Biochemist: The target is a bacterial zinc-binding protein, or possibly one domain of it. The site spans its lysine-rich N-terminus, a neighboring helix and nearby loops.

The target sequence is: MKKKLISQINNPDAADTITNQHKKFGKTIGVNGCFGSSNIGQMTGFIARKIVSEIPSAFMRCPIGLYPEVEGPSQVMLYDDYQVVIDGCKGKCLGLTCEKAGLSMDLYYTLDDNFSLKKKPGPDFDEQKMNEIADLIIKDIRKMTDA

The starting minibinder is: GIYADFDDLMADVKALIDIVLNEEFDADEMRETIAESESYIAQMLDLQDQITDYAIANPGEPGVLAKQYNLVTEMAFNIAFFRRVIAEFEEELS

Structure prediction before any mutation:
């Protein structure tokens, strides 16, 4: 008698496979922005993208899954050797999420305080300023890792 | 090359995933699916290593880091899916 045994595609057990491959680059650096709706929130996501494109051992993760404790790929962030976390504003949404998940943050920024940017409606943002901030954070990362 | 190998392997992997998600299985079919799943897991683990080793050796090649990330991640999901298939089919057969 035939039976249907598998009915969904979601599989939370990928984290160790991903981690093993990424650690071949050396100590891994999770780089994540809040990617919020404001200009400076949007900037955090693109700053993170630029950083990971320039540092081979740096990776963007899935921080939204930390609070609901989503198993699998969202848990890869827990295994990174370093945590770089970027919020747009004083709401500190990503920083507080990481704190509640028990993650230490080796480098933490808010764009409004650390870079004196004003929060405005998005999604548009100053791309030149975004690139400048990404380059500054890359320098901080390289100092932190002695790279 | 390794990216064509990826495309070819994923075509076969996705076909089996679709079968597993949409079909019913008897005991003989479960044993065959376990064997196929084990074979695809081994092939994907090997291809992950090849893609990662290539990216490590050629970090300045445009798009290579993004490809390493994307292709390794897709295979990791499929490996985890097949590991679930093996575990559930073996339990049913026991």
């Amino acid at each position: 008698m035939k039976k249907k045994l598998i009915s969904q595609i979601n599989n939370p057990d990928a984290a160790d496979t991903i981690t093993n491959q990424h650690k071949k680059f050396g100590k891994t650096i999770g780089v994540n922005g809040c990617f919020g709706s404001s200009n400076i929130g949007q900037m955090t996501g693109f700053i993170a993208r630029k950083i990971v494109s320039e540092i081979p051992s740096a990776f963007m993760r899935c921080p939204i899954g930390l609070y609901p404790e989503v198993e699998g790929p969202s848990q890869v962030m827990l295994y990174d050797d370093y945590q770089v976390v970027i919020d747009g504003c004083k709401g500190k949404c990503l920083g507080l999420t990481c704190e509640k998940a028990g993650l230490s943050m080796d480098l933490y920024y808010t764009l409004d305080d650390n870079f004196s940017l004003k929060k405005k409606p998005g999604p548009d943002f100053d791309e030149q300023k975004m690139n400048e901030i990404a380059d500054l954070i890359i320098k901080d990362i390289r100092k932190m890792t002695d790279a | 090359g390794i990216y064509a190998d990826f495309d070819d392997l994923m075509a076969d992997v996705k076909a089996l995933i679709d079968i597993v998600l949409n079909e019913e299985f008897d005991a003989d079919e479960m044993r065959e699916t376990i064997a196929e799943s084990e074979s695809y897991i081994a092939q994907m683990l090997d291809l992950q290593d090849q893609i990662t080793d290539y990216a490590i050796a050629n970090p300045g090649e445009p798009g290579v880091l993004a490809k390493q990330y994307n292709l390794v991640t897709e295979m990791a999901f499929n490996i985890a899916f097949f590991r679930r298939v093996i575990a559930e089919f073996e339990e049913e057969l026991s």

How are substitutions in the binder judged?

Structural biologist: Each design is compared with the working design, the best so far. All structures and binding changes are computed, not measured.

Biochemist: What about glutamine 48 to isoleucine with glutamate 88 to aspartate?

Structural biologist: Binder Gln48, in helix 2, rests against target Gln21, and binder Glu88, in helix 3, against target Ile6. The pair is predicted to bind worse and is dropped. No reliable pose emerges, so contacts cannot explain why.

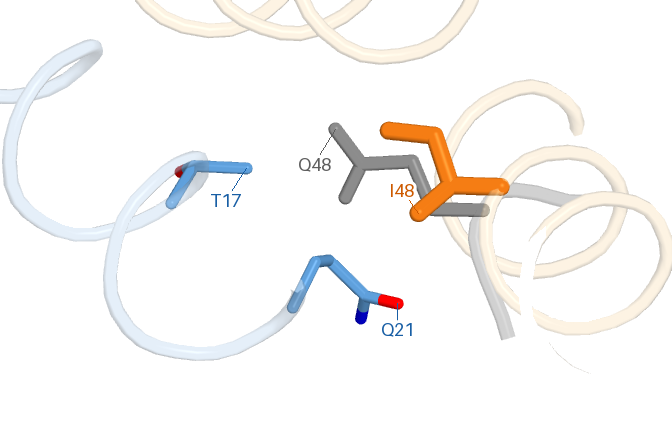
Glutamine 48 to isoleucine near target Thr17 and Gln21, with the old side chain gray, the new orange and target residues blue. Here and below, any dashes link polar atoms that lie close in one sampled model; only those that persist from model to model count as bonds in the text.

Biochemist: And glutamate 24 to tyrosine with glutamate 92 to histidine?

Structural biologist: The binder's loop residue Glu24 lies along target Lys2, Lys3 and Lys4; its Glu92 touches target Leu5 and salt-bridges Lys3. Predicted binding is essentially unchanged, so neither stays. The packing survives and the bridge goes, perhaps offset by binder Ala55 meeting target Phe25.

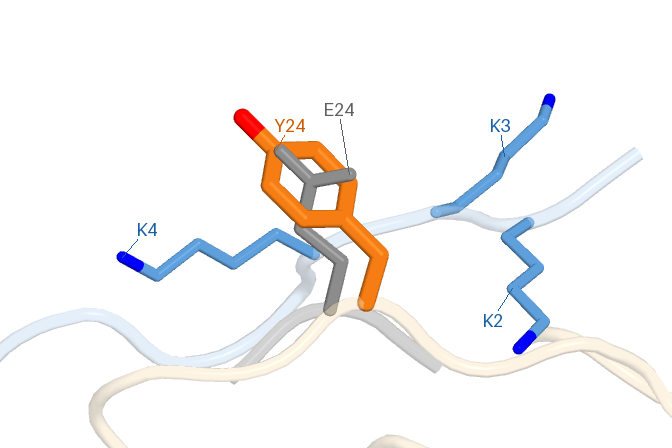
Glutamate 24 to tyrosine beside target Lys2, Lys3 and Lys4.

Biochemist: Glutamate 24 to lysine with glutamine 68 to histidine?

Structural biologist: Binder Glu24 touches those same lysines, and binder Gln68 meets target Phe25. This is predicted to improve binding and becomes the working design. Both replacements keep their partners, while binder Asp53 loses its salt bridge to target Lys24, so the contacts leave the gain unexplained.

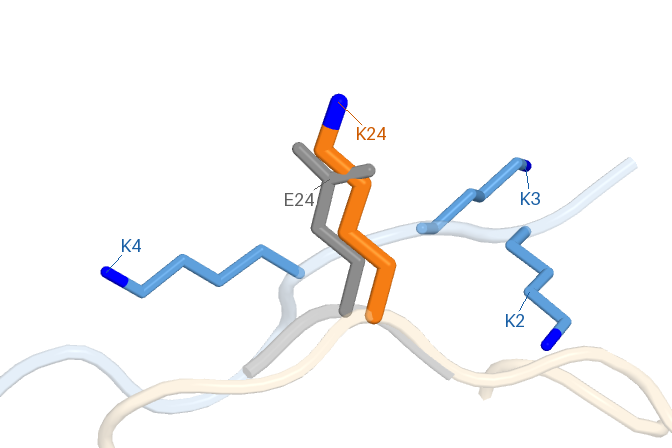
Glutamate 24 to lysine beside target Lys2, Lys3 and Lys4.

Biochemist: What does glutamate 29 to valine do?

Structural biologist: Binder Glu29 forms a salt bridge with target Lys2. The substitution is expected to hurt and is discarded. Valine finds no lasting partner, the pose shifts, and binder Leu21 loses its backbone hydrogen bond to target Lys4. The charge pair probably helps position this end.

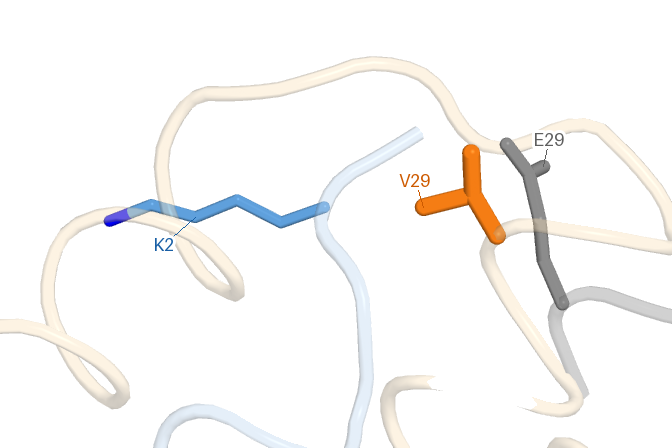
Glutamate 29 to valine near target Lys2.

Biochemist: Phenylalanine 25 to valine with arginine 84 to threonine?

Structural biologist: Binder Phe25 hydrogen-bonds to target Lys3, backbone to backbone; binder Arg84 touches target Ile6 and bonds to Gln8's backbone. The design is predicted to bind more weakly and is set aside. Valine disengages, threonine only grazes target Asn11, and the binder shifts. Either lost bond could matter.

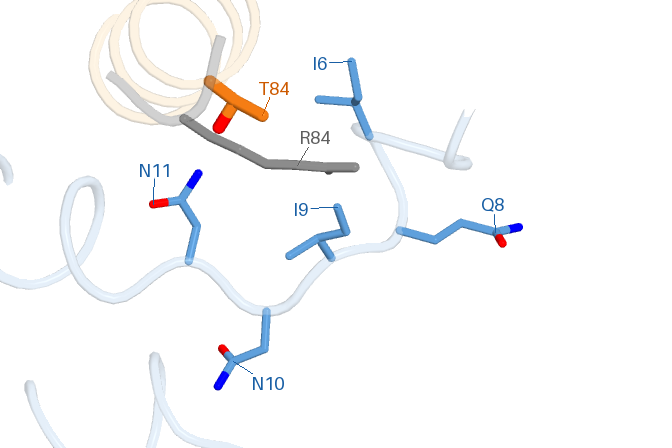
Arginine 84 to threonine near target Ile6, Gln8 and Asn11.

Biochemist: And phenylalanine 25 to histidine with alanine 80 to serine?

Structural biologist: Binder Phe25 makes that backbone bond, and binder Ala80 sits against target Pro12, Asp13 and Ala14. These are predicted to impair binding, so neither stays. Serine touches target Asn11, Asp13 and Ala14, while histidine holds no stable contact. Phenylalanine may shape the binder's loop for backbone pairing, though no design isolates it.

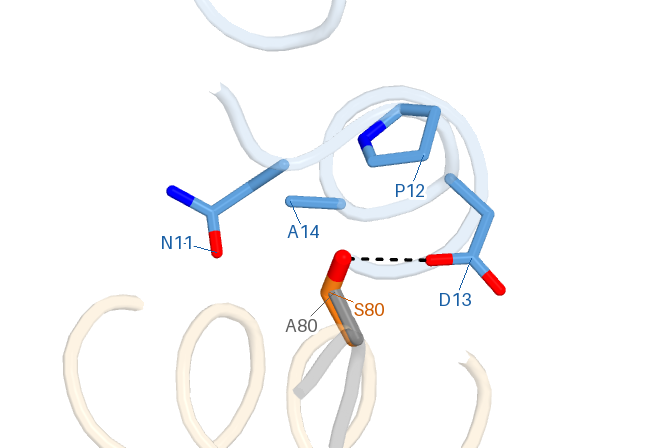
Alanine 80 to serine beside target Asn11 through Ala14.

Biochemist: What about leucine 65 to lysine?

Structural biologist: Binder Leu65, in helix 3, leans on target Phe25 and Pro56. The lysine version is predicted to bind more tightly and is carried forward. It hydrogen-bonds to the backbone of target Val52, Ile55, Pro56 and Ala58, and lies against Pro56 and Phe59. Its long chain plausibly delivers a positive charge to the loop's carbonyl oxygens, which leucine cannot bond to.

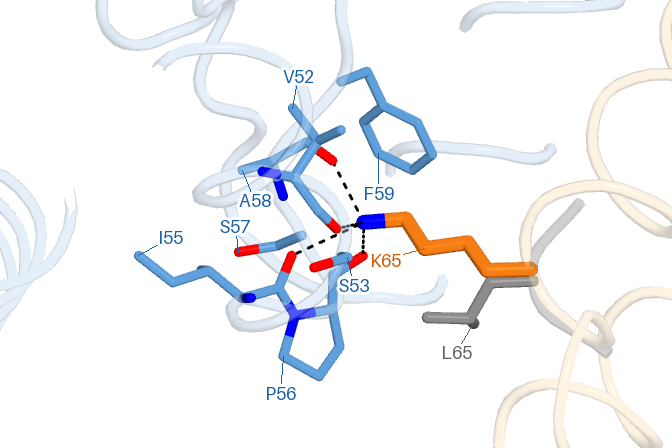
Leucine 65 to lysine among target Val52, Ile55, Pro56, Ala58 and Phe59.

Biochemist: Lysine 65 to isoleucine with tyrosine 69 to asparagine?

Structural biologist: Binder Lys65 holds that loop, and binder Tyr69 touches target His22. This design is predicted to bind far worse and is dropped. Isoleucine meets only target Phe25, and asparagine hydrogen-bonds to target His22. Losing the loop bonds probably costs much, but removing the aromatic ring may contribute.

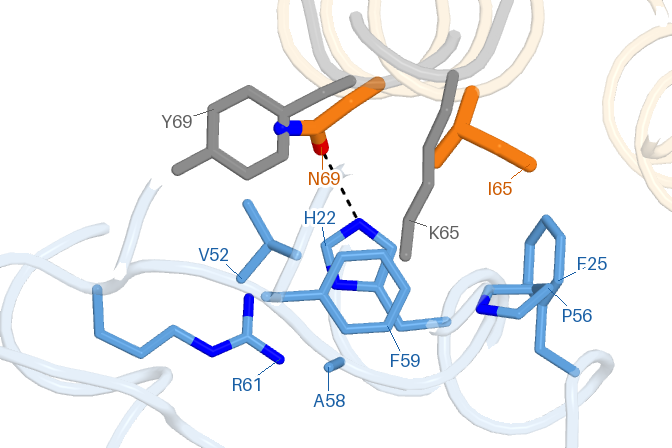
Lysine 65 to isoleucine and tyrosine 69 to asparagine near target His22, Phe25 and Pro56.

Biochemist: How about valine 72 to leucine with arginine 84 to tyrosine?

Structural biologist: Binder Val72 contacts target Gln21, and binder Arg84 bonds to target Gln8's backbone. Together the substitutions are expected to hurt, so the working design stands. Leucine adds target Ile18, tyrosine trades the hydrogen bond for contact with target Leu5, and the pose moves. The lost bond may be responsible, but the effects are not separated.

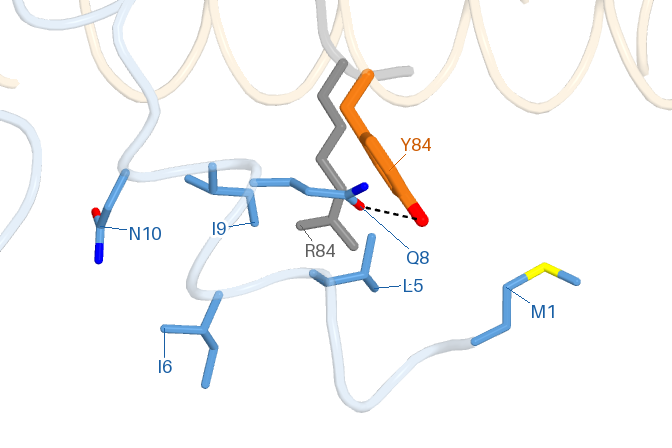
Arginine 84 to tyrosine near target Leu5, Ile6 and Gln8.

Biochemist: Phenylalanine 6 to tyrosine with glutamine 48 to leucine?

Structural biologist: Binder Phe6, in helix 1, has no consistent target contact; binder Gln48 touches target Gln21. The pair is predicted to bind better, and both stay. Tyrosine remains unengaged, leucine keeps target Gln21, and binder Val72 gains target Ile18. Snugger nonpolar packing is a plausible reason, though neither substitution alone can be credited.

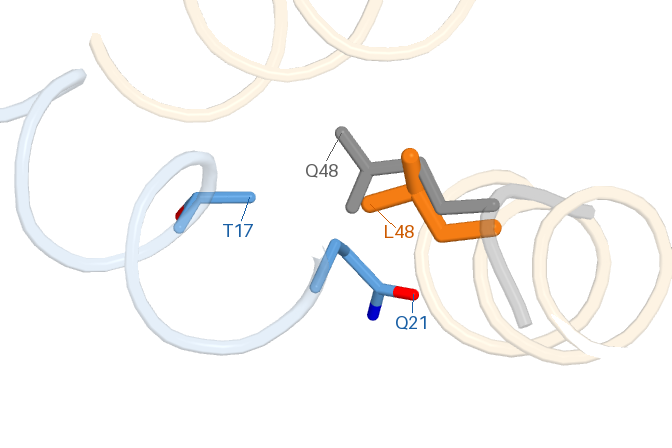
Glutamine 48 to leucine beside target Thr17 and Gln21.

Biochemist: And leucine 21 to lysine?

Structural biologist: Binder Leu21 makes a backbone hydrogen bond to target Lys4 and touches target Ile6, Gln8 and Ile9. Predicted binding hardly changes, and leucine stays. Lysine merely brushes target Lys4, while binder Arg84 swaps its bond to target Gln8 for contact with Ile9. Leucine's contacts seem dispensable or compensated.

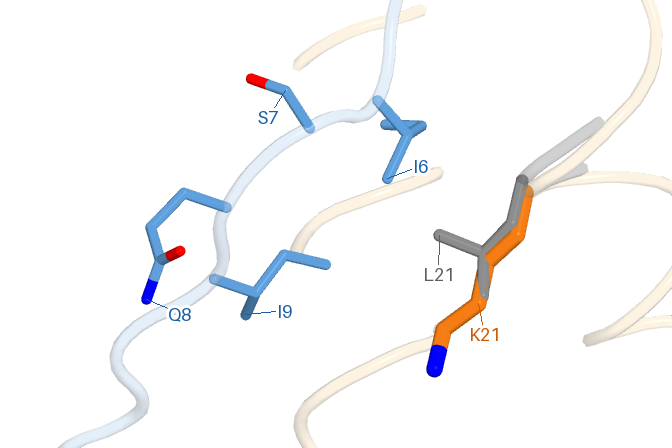
Leucine 21 to lysine near target Ile6 through Ile9.

Biochemist: What of threonine 52 to valine, threonine 73 to aspartate and valine 85 to tyrosine?

Structural biologist: Binder Thr52 hydrogen-bonds to target Gln21 and touches Lys24; binder Thr73 skims target Ile18; binder Val85 meets target Ile6. The trio is predicted to bind far more weakly and is discarded. Valine keeps both neighbors without the bond, aspartate still skims target Ile18, and tyrosine scarcely reaches target Leu5. The missing hydroxyl, a charge beside a nonpolar residue, or added bulk could each contribute.

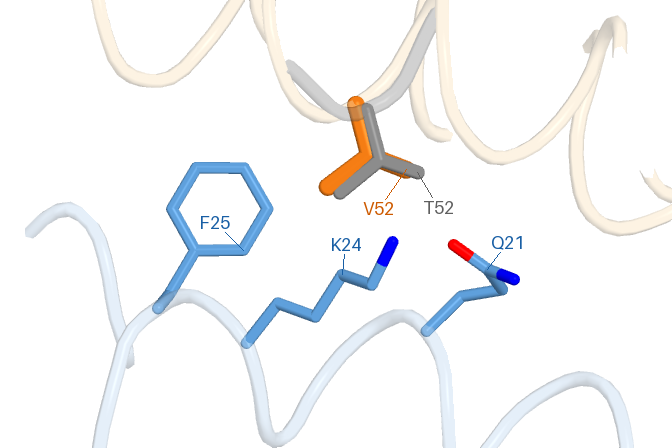
Threonine 52 to valine beside target Gln21, Lys24 and Phe25.

Biochemist: Threonine 52 to glutamine, alone?

Structural biologist: Binder Thr52 again starts against target Gln21 and Lys24. This is predicted to impair binding severely, so threonine stays. The pose is too uncertain to read contacts from, but both replacements fit a preference for a small side chain bearing a hydroxyl.

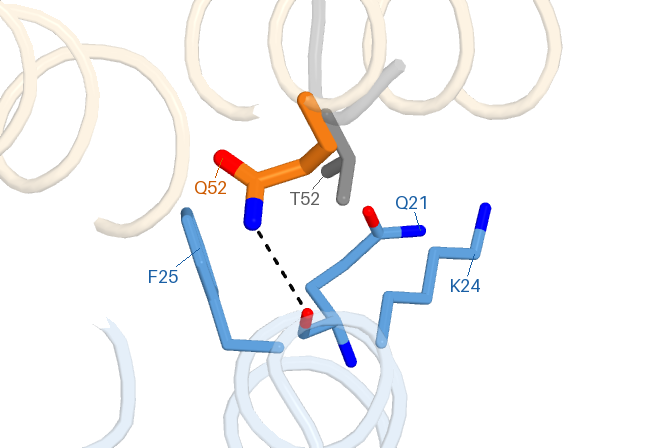
Threonine 52 to glutamine near target Gln21, Lys24 and Phe25.

Biochemist: Leucine 21 to lysine with serine 39 to aspartate?

Structural biologist: Binder Leu21 engages target Lys4, Ile6, Gln8 and Ile9, while binder Ser39 has no regular target partner. The design is predicted to bind about equally well and is not adopted. Lysine grazes target Lys4 and Ser7, and aspartate stays unengaged, suggesting both positions tolerate these charges.

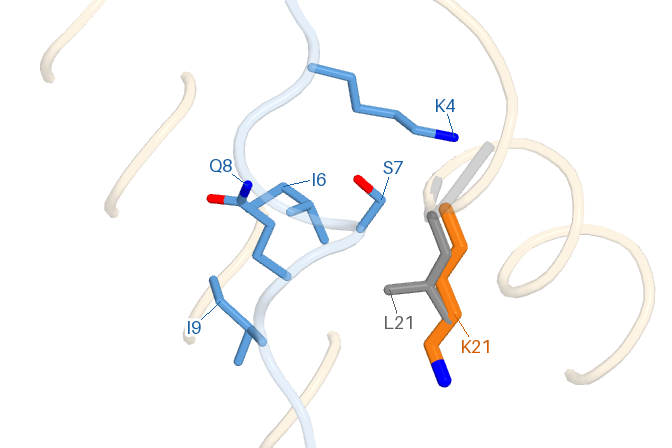
Leucine 21 to lysine near target Lys4 and Ile6 through Ile9.

Biochemist: And alanine 4 to glutamate, proline 59 to alanine and valine 72 to leucine?

Structural biologist: Binder Ala4 and Pro59 lack lasting target contacts; binder Val72 touches target Ile18 and Gln21. The combination is expected to help and is kept. Glutamate finds no target partner, alanine meets target Pro56, and leucine adds target His22. Binder Tyr69 gains a hydrogen bond to target Arg61, although helix 1 loses some packing. Fuller contact with the target's helix and loop may outweigh that loss, but leucine alone cannot be credited: it also appears in a design predicted to bind worse.

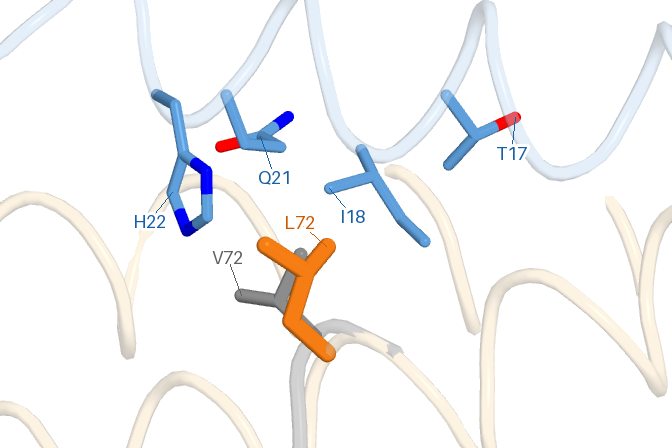
Valine 72 to leucine beside target Thr17, Ile18, Gln21 and His22.

Biochemist: Which design is best overall?

Structural biologist: That one, predicted to bind far better than the start. It carries Glu4, Tyr6, Lys24, Leu48, Ala59, Lys65, His68 and Leu72.

Its sequence is: GIYEDYDDLMADVKALIDIVLNEKFDADEMRETIAESESYIAQMLDLLDQITDYAIANAGEPGVKAKHYNLLTEMAFNIAFFRRVIAEFEEELS

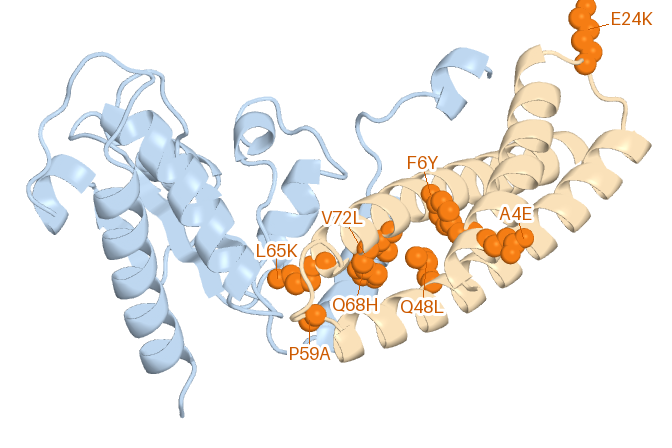
The final complex, with the target pale blue, the binder pale orange and side chains differing from the start as orange spheres.

Biochemist: So what does this target want from a binder?

Structural biologist: The predictions favor an interface carried by binder helices 2 and 3. Single substitutions support lysine at 65 for the target's loop backbone, a small hydroxyl-bearing residue at 52 for target Gln21, and glutamate at 29, although its salt bridge is absent from the final interface.

Less directly, they favor tyrosine at binder position 69, nonpolar packing at 72 against target Ile18, and arginine at 84 reaching the target's backbone. They disfavor glutamine at 52 and valine at 29 and, from combined substitutions only, replacing binder Phe25 or Arg84 or removing Lys65 and Tyr69 together.